Scientist: The surface this antibody Fv covers on CutA1, a divalent ion tolerance protein from Desulfovibrionaceae, takes in parts of two helices, the loops beside them and some neighbouring strand residues.

The target is: MSVTLVYITAGDAQEAREIGAELVMRHLAACVNIFDKMESMYWWEGEIKTASEVVLIAKTSPELVGKLTEAVKNLHSYDCPCVVALESKEGNEEFFKWVHSHTS

The starting design is: VH: EVQLVQSGAEVKKPGSSVKVSCKASGGSSRVRKLSWVRQAPGQGLEWMGVIRASTGNTNYAQKFQGRVTITADESTSTAYMELSSLRSEDTAVYYCARRALFSGALAYWGQGTLVTVSS VL: NFMLTQPHSVSESPGKTVTISCTRSSGSIGDRKVQWYQQRPGSAPTTVIYEDDQRPSGVPDRFSGSIDSSSNSASLTISGLKTEDEADYYCQSPLNAPNRLVFGGGTKLTVL

Backbone model:
């Protein structure tokens, strides 16, 4: 069994908290980590822009990534939010079992 | 480069309904995440609701809950806002506005549609 | 949820600097990003500041945005005022509910 980490960015800490809480409450993620104070750099309209953003990492079972992604897109203030799944290979099996038990 | 073009002005009687359209063209010609905002004569901007076109998911301001319906047709790149049980205080310019791809801003605005409710 | 309060009007002479405030009624102004829109008479709004302090392409650098935690407010500052800056200005923020938005009441800027 494996766990998928889902990397999500949000426009501010309140948005990250709202998204994270909703994912956990719906059992789409077992837990989330929120990292305040992130700086983004990106190309936009021919210029490099910077923004103050927040990182949210969700831990879920692989079969729920689709539903999790749709929930984030519905909750998110952005039209095209960053939601990227990272598949795990190995880790603490006891933690993996815990994640699956809270996403089923 | 994205342009939002709205349907023309309408005159309506109290108690009737109005349906305003908003067609996306140019650049990305998709509706995507789009809000409706109105402005009564001499008044400020008032947010009415939003739709995510790909799923039809909507959220409405409490004031309009039960009277407003926002829909989208992806095949024609067009969003619609229908407001029912019209009253004279619904006289306003109605704007569609599309959410930015990578921020929470309303980046693109339609030209506005004047809806006049008169007896 | 919360309200955003703006002065009804502000005025200043060409070449000078004006600041328009946007005060949040509850919770912290820094909790959500603030946008600013300019609306000339008879026209649709356009974005002049987004994400607190970012300018869209084509907006002059004399427009700037800032956040003041101590007064729980956002500010739009326009330096080197020009007569074409005469317009209504609205601040906007997401509410503490998914995908819901709120606008300030608007500020009429007169350039004398």
């Amino acid at each position: 069994m494996s766990v998928t980490l889902v990397y999500i960015t949000a426009g501010d800490a309140q948005e990250a908290r709202e998204i994270g809480a909703e994912l956990v409450m719906r059992h789409l993620a077992a837990c989330v980590n929120i990292f305040d104070k992130m700086e983004s750099m990106y190309w936009w309209e021919g210029e490099i822009k910077t923004a103050s953003e927040v990182v949210l990492i969700a831990k879920t079972s692989p079969e729920l990534v689709g539903k999790l992604t749709e929930a984030v897109k519905n909750l998110h203030s952005y039209d095209c939010p960053c939601v990227v799944a990272l598949e795990s290979k190995e880790g603490n099996e006891e933690f993996f079992k815990w994640v699956h038990s809270h996403t089923s | 480069e994205v342009q939002l073009v709205q349907s023309g002005a309408e005159v309506k009687k109290p108690g009737s309904s109005v349906k305003v359209s908003c067609k996306a063209s140019g650049g990305s010609s998709r509706v995507r995440k789009l809000s409706w905002v109105r402005q009564a004569p001499g008044q400020g901007l008032e947010w009415m609701g939003v739709i995510r076109a790909s799923t039809g998911n909507t959220n409405y301001a409490q004031k309009f809950q039960g009277r407003v319906t926002i829909t989208a047709d992806e095949s024609t790149s067009t969003a619609y806002m229908e407001l029912s049980s019209l009253r004279s205080e619904d006289t306003a310019v109605y704007y569609c506005a599309r959410r930015a791809l990578f921020s929470g801003a309303l980046a693109y605005w339609g030209q506005g549609t004047l809806v006049t409710v008169s007896s | 949820n919360f309200m955003l309060t703006q002065p009804h009007s502000v005025s200043e002479s060409p070449g000078k600097t004006v600041t328009i405030s946007c005060t949040r009624s509850s919770g912290s102004i820094g909790d959500r990003k603030v946008q600013w829109y300019q609306q000339r008479p008879g026209s649709a709004p356009t974005t002049v500041i987004y994400e607190d302090d970012q300018r869209p392409s084509g907006v002059p650098d004399r427009f700037s945005g800032s956040i003041d935690s101590s007064s729980n407010s956002a500010s739009l500052t326009i330096s080197g005022l020009k007569t074409e800056d005469e317009a209504d200005y609205y601040c906007q923020s997401p509410l503490n509910a998914p995908n819901r938005l709120v606008f300030g009441g608007g500020t009429k800027l007169t350039v004398l």

How do they fit together?

Colleague: Every structure here is computed, and every verdict on binding comes from a prediction of the interface rather than a measurement. Numbering runs sequentially along each chain, and residues called heavy or light are the binder's. The heavy chain mainly covers the target's helix and loop from Glu70 to Cys80. The light chain reaches the loop around target Asp12, the strands and the helix end at Asn74.

Scientist: What does heavy S103M, in CDR-H3, do?

Colleague: Predicted affinity falls. Heavy Ser103 only grazes target Ser77 and Tyr78, and the methionine variant cannot be placed reliably. A long side chain may not fit there. The start remains the working design.

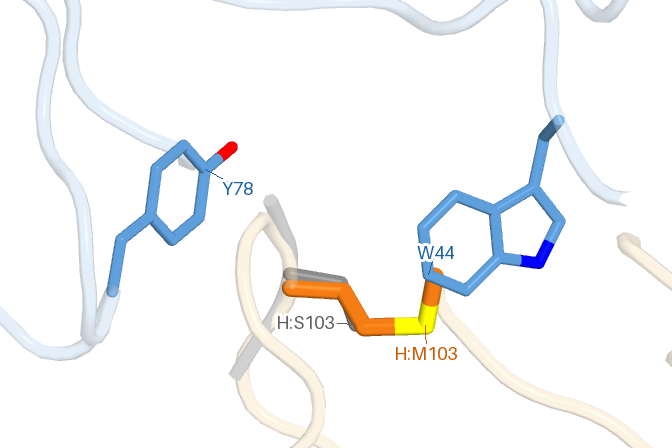
Heavy S103M, with the old side chain in gray, the new one in orange and target Trp44 and Tyr78 in blue. These views use one predicted model apiece and draw its polar contacts as dashes; the text goes by what most predictions agree on, which may be fewer bonds.

Scientist: What about heavy R52Q and F102V with light N96K?

Colleague: The modelled interface deteriorates, so none is kept. Heavy Arg52 forms a salt bridge with target Glu70 and a hydrogen bond with Asn74, heavy Phe102 rests against target Trp44 and Cys80, and light Asn96 brushes target Gln14 and Glu18. Losing a charge or an aromatic ring could matter, but the new pose is uncertain and the effects cannot be separated.

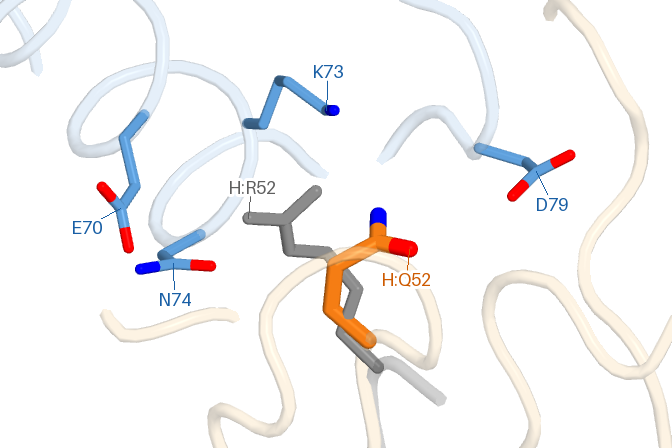
Heavy R52Q beside target Glu70, Lys73, Asn74 and Asp79.

Scientist: And heavy R52W and R99L with light Q54T?

Colleague: This variant lowers predicted affinity and is set aside. Besides the polar contacts of heavy Arg52, it puts two hydrogen bonds to the target backbone at risk: heavy Arg99 to Ser77 and light Gln54 to Thr50. No dependable pose shows what takes their place, or which replacement is responsible.

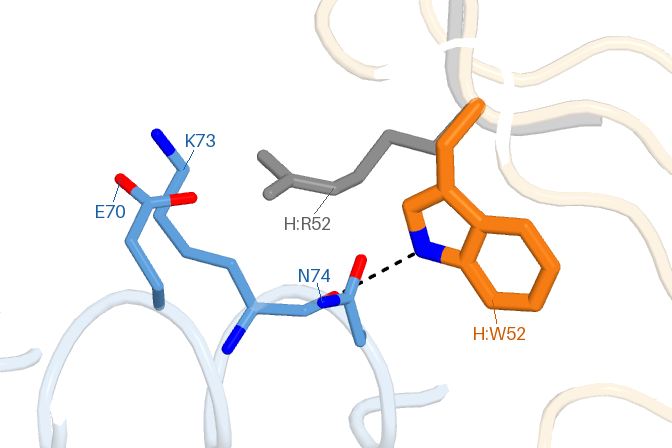
Heavy R52W near target Glu70, Lys73 and Asn74.

Scientist: How does heavy K33L, in CDR-H1, fare?

Colleague: The modelled interface improves, and this becomes the working design. The lysine hydrogen-bonds to the backbone of target Lys73 and His76, whereas leucine leans against target Asp79. Heavy Arg52 now bonds to the backbone of target Lys73, His76 and Tyr78, giving up its bonds to Glu70 and Asn74 and escaping the like charge of Lys73. I infer that removing the lysine frees this site for arginine, which can donate hydrogen bonds to several carbonyls at once.

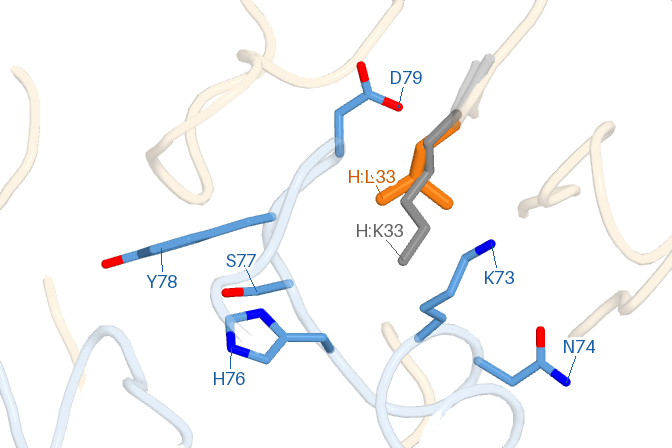
Heavy K33L with target Lys73, His76, Tyr78 and Asp79.

Scientist: What happens with light N99L, in CDR-L3?

Colleague: Predicted affinity falls sharply, so the asparagine stays. Its amide hydrogen-bonds to the backbone of target Asn74 and His76. Leucine is similar in size but has no polar group for those bonds, a likely cause, although its own placement is unresolved.

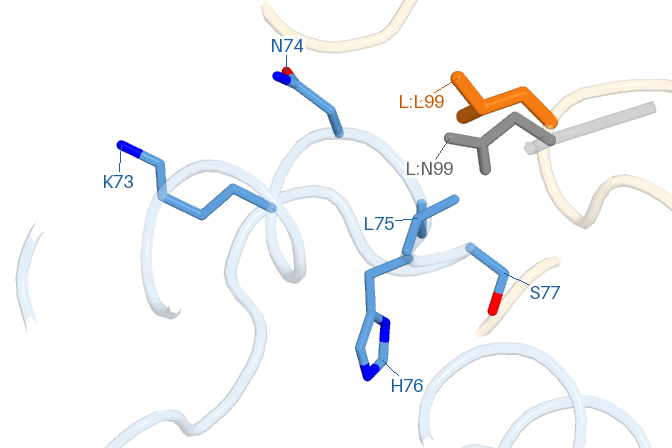
Light N99L beside target Asn74, Leu75 and His76.

Scientist: And heavy L33R?

Colleague: The modelled interface deteriorates badly, and leucine is retained. Its contact with target Asp79 gives way to no clear arrangement. Since both lysine and arginine do worse than leucine here, a positive side chain may compete with heavy Arg52 for the same stretch of backbone.

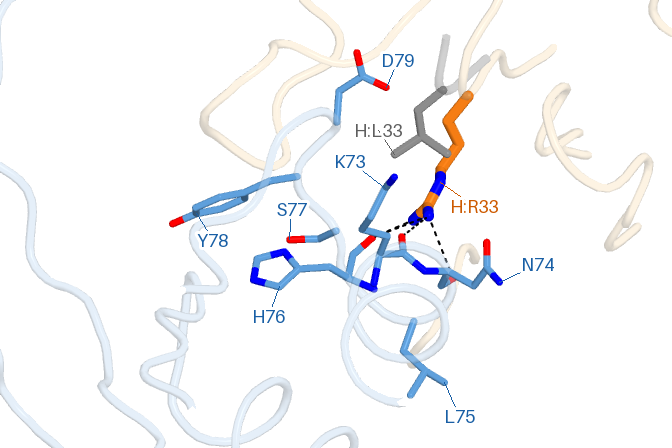
Heavy L33R with the target segment from Lys73 to Asp79.

Scientist: What comes of heavy R32K and R99K with light S57L?

Colleague: A large fall in predicted affinity, leaving the working design as it is. Heavy Arg32 makes a salt bridge with target Asp79, heavy Arg99 bonds to the backbone of target Ser77, and light Ser57 skims target Glu45. The lysines preserve both charges, but without a trustworthy pose the contacts do not explain the loss.

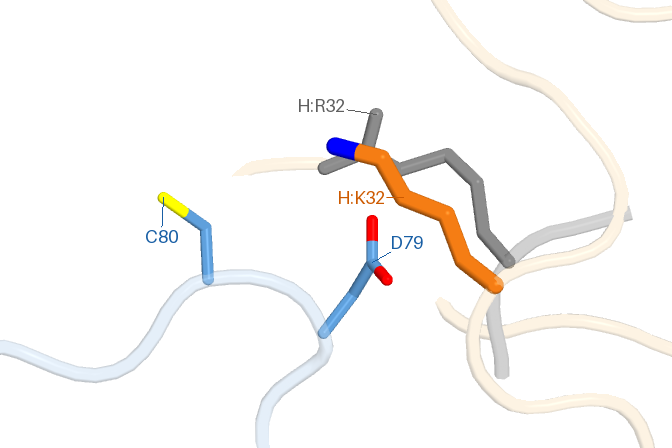
Heavy R32K, laid onto the working design's pose, near target Asp79 and Cys80.

Scientist: How about heavy S103V?

Colleague: The modelled interface deteriorates, so serine stays. Valine keeps the faint contacts with target Ser77 and Tyr78 and adds an equally faint one with Tyr42. Together with the methionine result, this suggests that the position suits something small and polar.

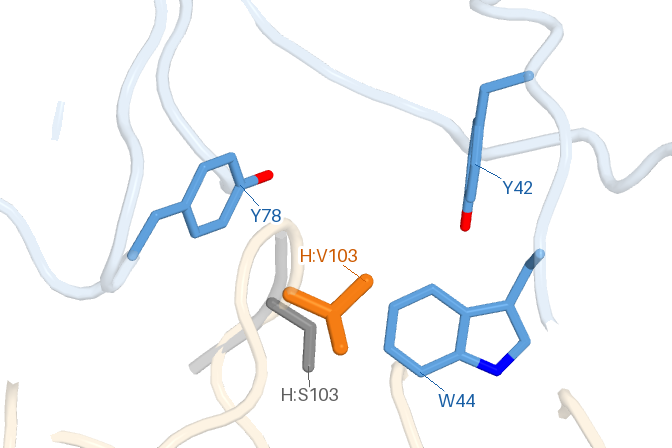
Heavy S103V among target Tyr42, Trp44 and Tyr78.

Scientist: And light N99G?

Colleague: Predicted affinity falls steeply, and the variant is dropped. Its pose is uncertain, but glycine has no side chain to reach the backbone of target Asn74 and His76. Both leucine and glycine remove the amide, which points to its hydrogen bonds as the important feature.

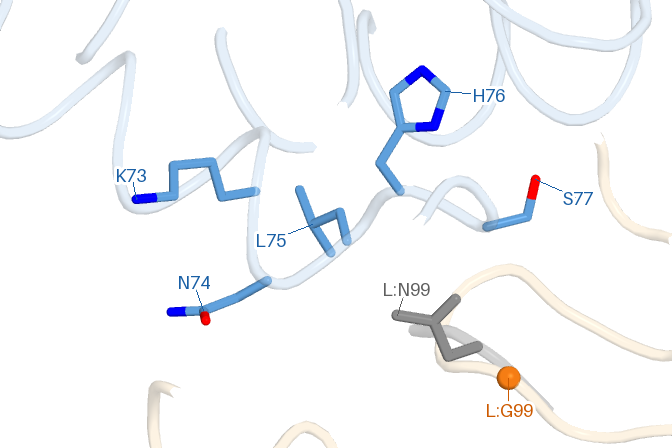
Light N99G near target Asn74, Leu75 and His76.

Scientist: What does heavy R32G, in CDR-H1, do?

Colleague: Predicted affinity rises, and the replacement joins the working design. The arginine's salt bridge with target Asp79 goes, and glycine hardly reaches that residue. However, heavy Arg30 and Arg98 now both pair with Asp79, and heavy Leu33 settles against target Ser77. Heavy Thr55 loses its contact with target Glu70, and light Arg32 and Ala97 lose their bonds to target Glu18. Glycine's small size or flexibility may let the other arginines close around the aspartate, outweighing those losses.

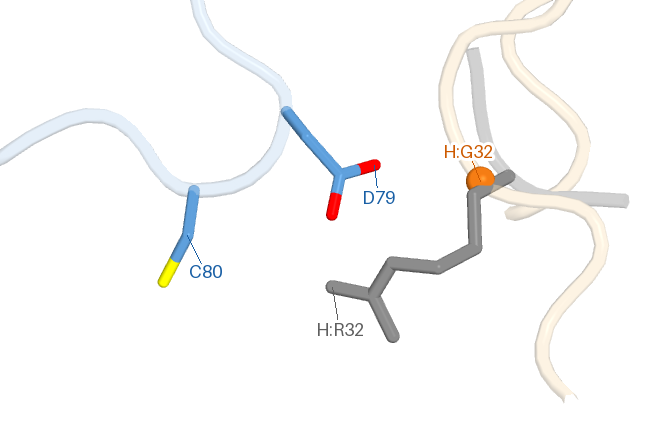
Heavy R32G beside target Asp79 and Cys80.

Scientist: What about heavy S54D and N57Y, in CDR-H2, with light E51N?

Colleague: The modelled interface improves, and all three are carried forward. Heavy Asp54 forms a salt bridge with target Lys73, which the serine only grazes. Heavy Tyr57 lies against target Asn74, as the asparagine does. Light Asn51 keeps a faint contact with target Ala51 but loses one with Tyr78, and light Lys33 loses a bond to the backbone of target Gly11. The new charge pair is a plausible contributor, though no variant isolates it.

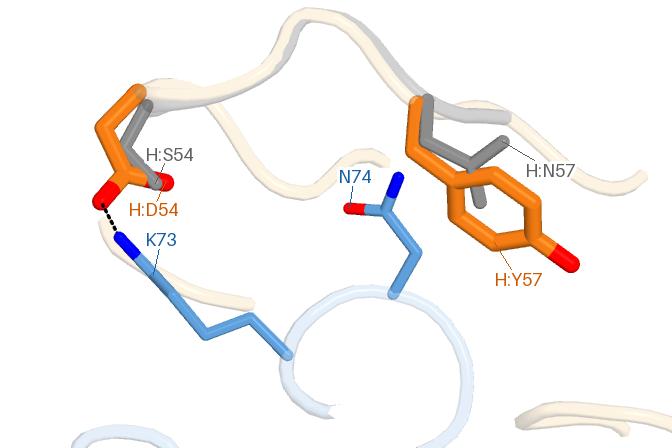
Heavy N57Y and S54D with target Lys73 and Asn74.

Scientist: How does heavy R99Y, in CDR-H3, compare?

Colleague: Predicted affinity holds about level, so the working design keeps arginine. Tyrosine gives up the hydrogen bond to the backbone of target Ser77 and just brushes Ser77 and Asp79. That bond appears dispensable in this setting.

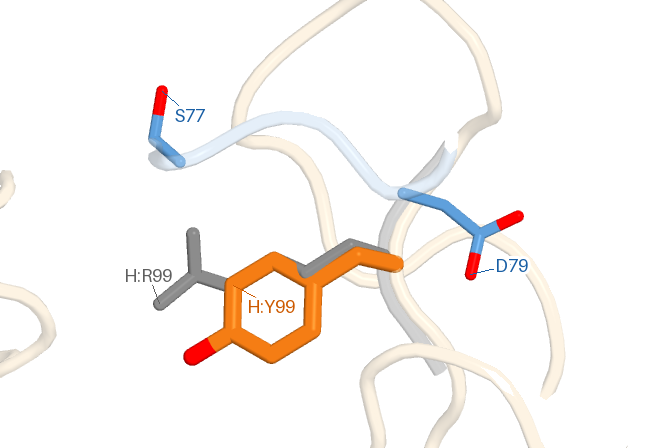
Heavy R99Y near target Ser77 and Asp79.

Scientist: And heavy L101Y, in the same loop?

Colleague: The modelled interface is essentially unchanged, and leucine stays. Both residues sit against target Trp44, Asp79 and Cys80 and make a backbone-to-backbone hydrogen bond with Cys80. The larger ring finds no new partner.

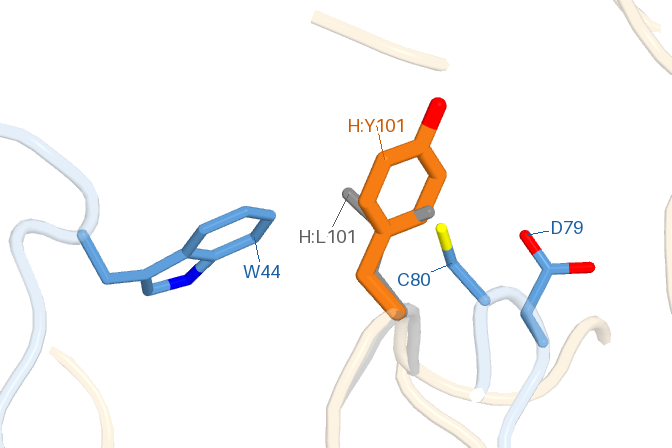
Heavy L101Y with target Trp44, Asp79 and Cys80.

Scientist: What happens when heavy R52N, Y57R and L101I come together?

Colleague: Predicted affinity falls, and none is adopted. Heavy Arg52 bonds to the backbone of target Lys73, His76, Tyr78 and Asp79, while the shorter asparagine reaches only Lys73. Heavy Arg57 still meets target Asn74, and heavy Ile101 holds target Trp44 and Cys80 but loses Asp79. Close contacts also disappear between heavy Leu33 and target Ser77, heavy Phe102 and target Trp44, and light Arg32 and target Asp12, although the light chain gains bonds to target Glu18 and Glu45. I suspect the lost arginine network, but any of the replacements could contribute.

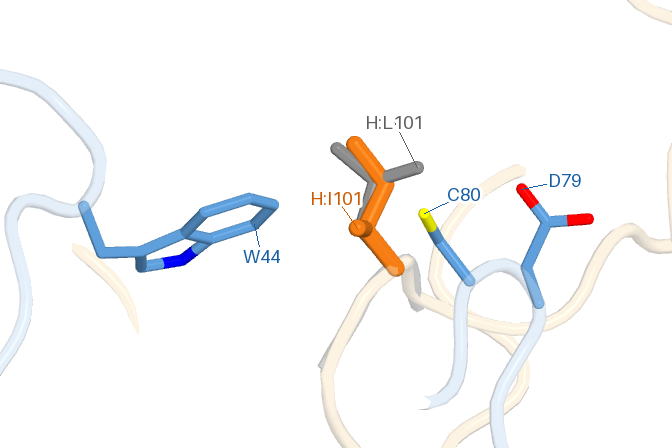
Heavy L101I beside target Trp44, Asp79 and Cys80.

Scientist: And heavy L101P alone?

Colleague: There is no appreciable change in predicted affinity, so leucine remains. Proline loses the snug fit against target Asp79 and Cys80, yet keeps the Trp44 contact and the backbone bond with Cys80. Those shared features may be what this position needs.

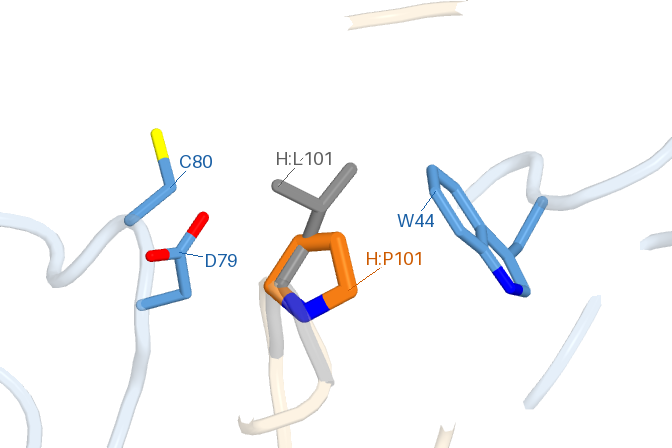
Heavy L101P near target Trp44, Asp79 and Cys80.

Scientist: What about heavy Y108F, at the base of CDR-H3?

Colleague: The modelled interface stays much the same, and the replacement is not kept. Neither ring has a lasting contact with the target, so the hydroxyl probably matters little.

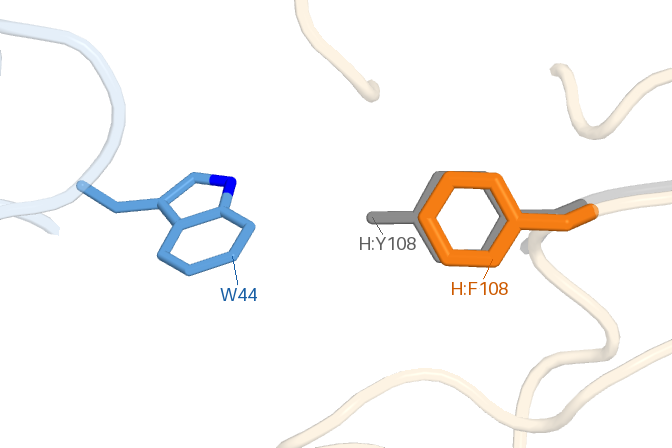
Heavy Y108F shown with target Trp44.

Scientist: And light Y50E, in the framework?

Colleague: Predicted affinity is about even, so tyrosine stays. It makes no consistent target contact, and glutamate only skims target Lys49. The opposite charges form no salt bridge in the model.

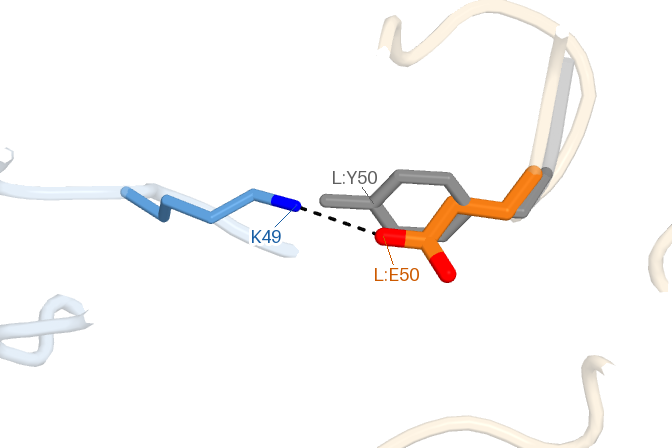
Light Y50E beside target Lys49.

Scientist: Which design comes out best overall?

Colleague: The one carrying heavy R32G, K33L, S54D and N57Y with light E51N. Its predicted affinity is far above the start's, and its interface is modelled with confidence.

Its sequence is: VH: EVQLVQSGAEVKKPGSSVKVSCKASGGSSRVGLLSWVRQAPGQGLEWMGVIRADTGYTNYAQKFQGRVTITADESTSTAYMELSSLRSEDTAVYYCARRALFSGALAYWGQGTLVTVSS VL: NFMLTQPHSVSESPGKTVTISCTRSSGSIGDRKVQWYQQRPGSAPTTVIYNDDQRPSGVPDRFSGSIDSSSNSASLTISGLKTEDEADYYCQSPLNAPNRLVFGGGTKLTVL

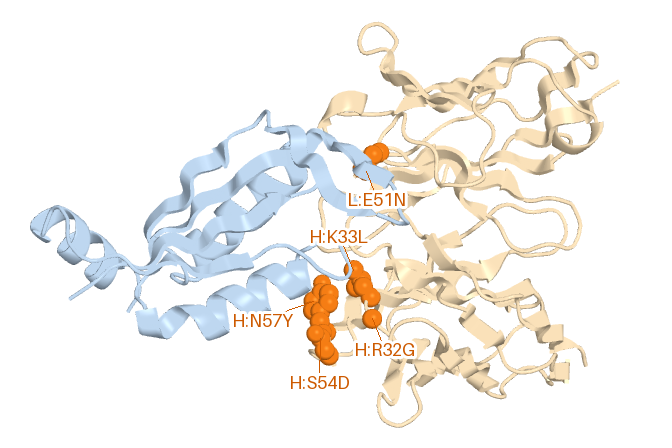
The whole final complex, with the target in pale blue, the binder in pale orange and side chains that differ from the start as orange spheres.

Scientist: So what does this target want from a binder?

Colleague: The predictions favor hydrogen-bond donors facing the target backbone from Lys73 to Asp79. Light Asn99 has the clearest support. Heavy Arg52 looks important too, though it is only ever replaced alongside other residues. Complementary charges surround them: heavy Arg30 and Arg98 at target Asp79, heavy Asp54 at target Lys73, and light Arg32 at target Asp12. Heavy Leu101 and Phe102 supply nonpolar surface for target Trp44 and Cys80, with tyrosine or proline serving about equally at heavy 101.

They also favor glycine at heavy 32, leucine at heavy 33 and a small serine at heavy 103. The things to avoid are a positive side chain at heavy 33, nonpolar bulk at heavy 103 and loss of the amide at light 99.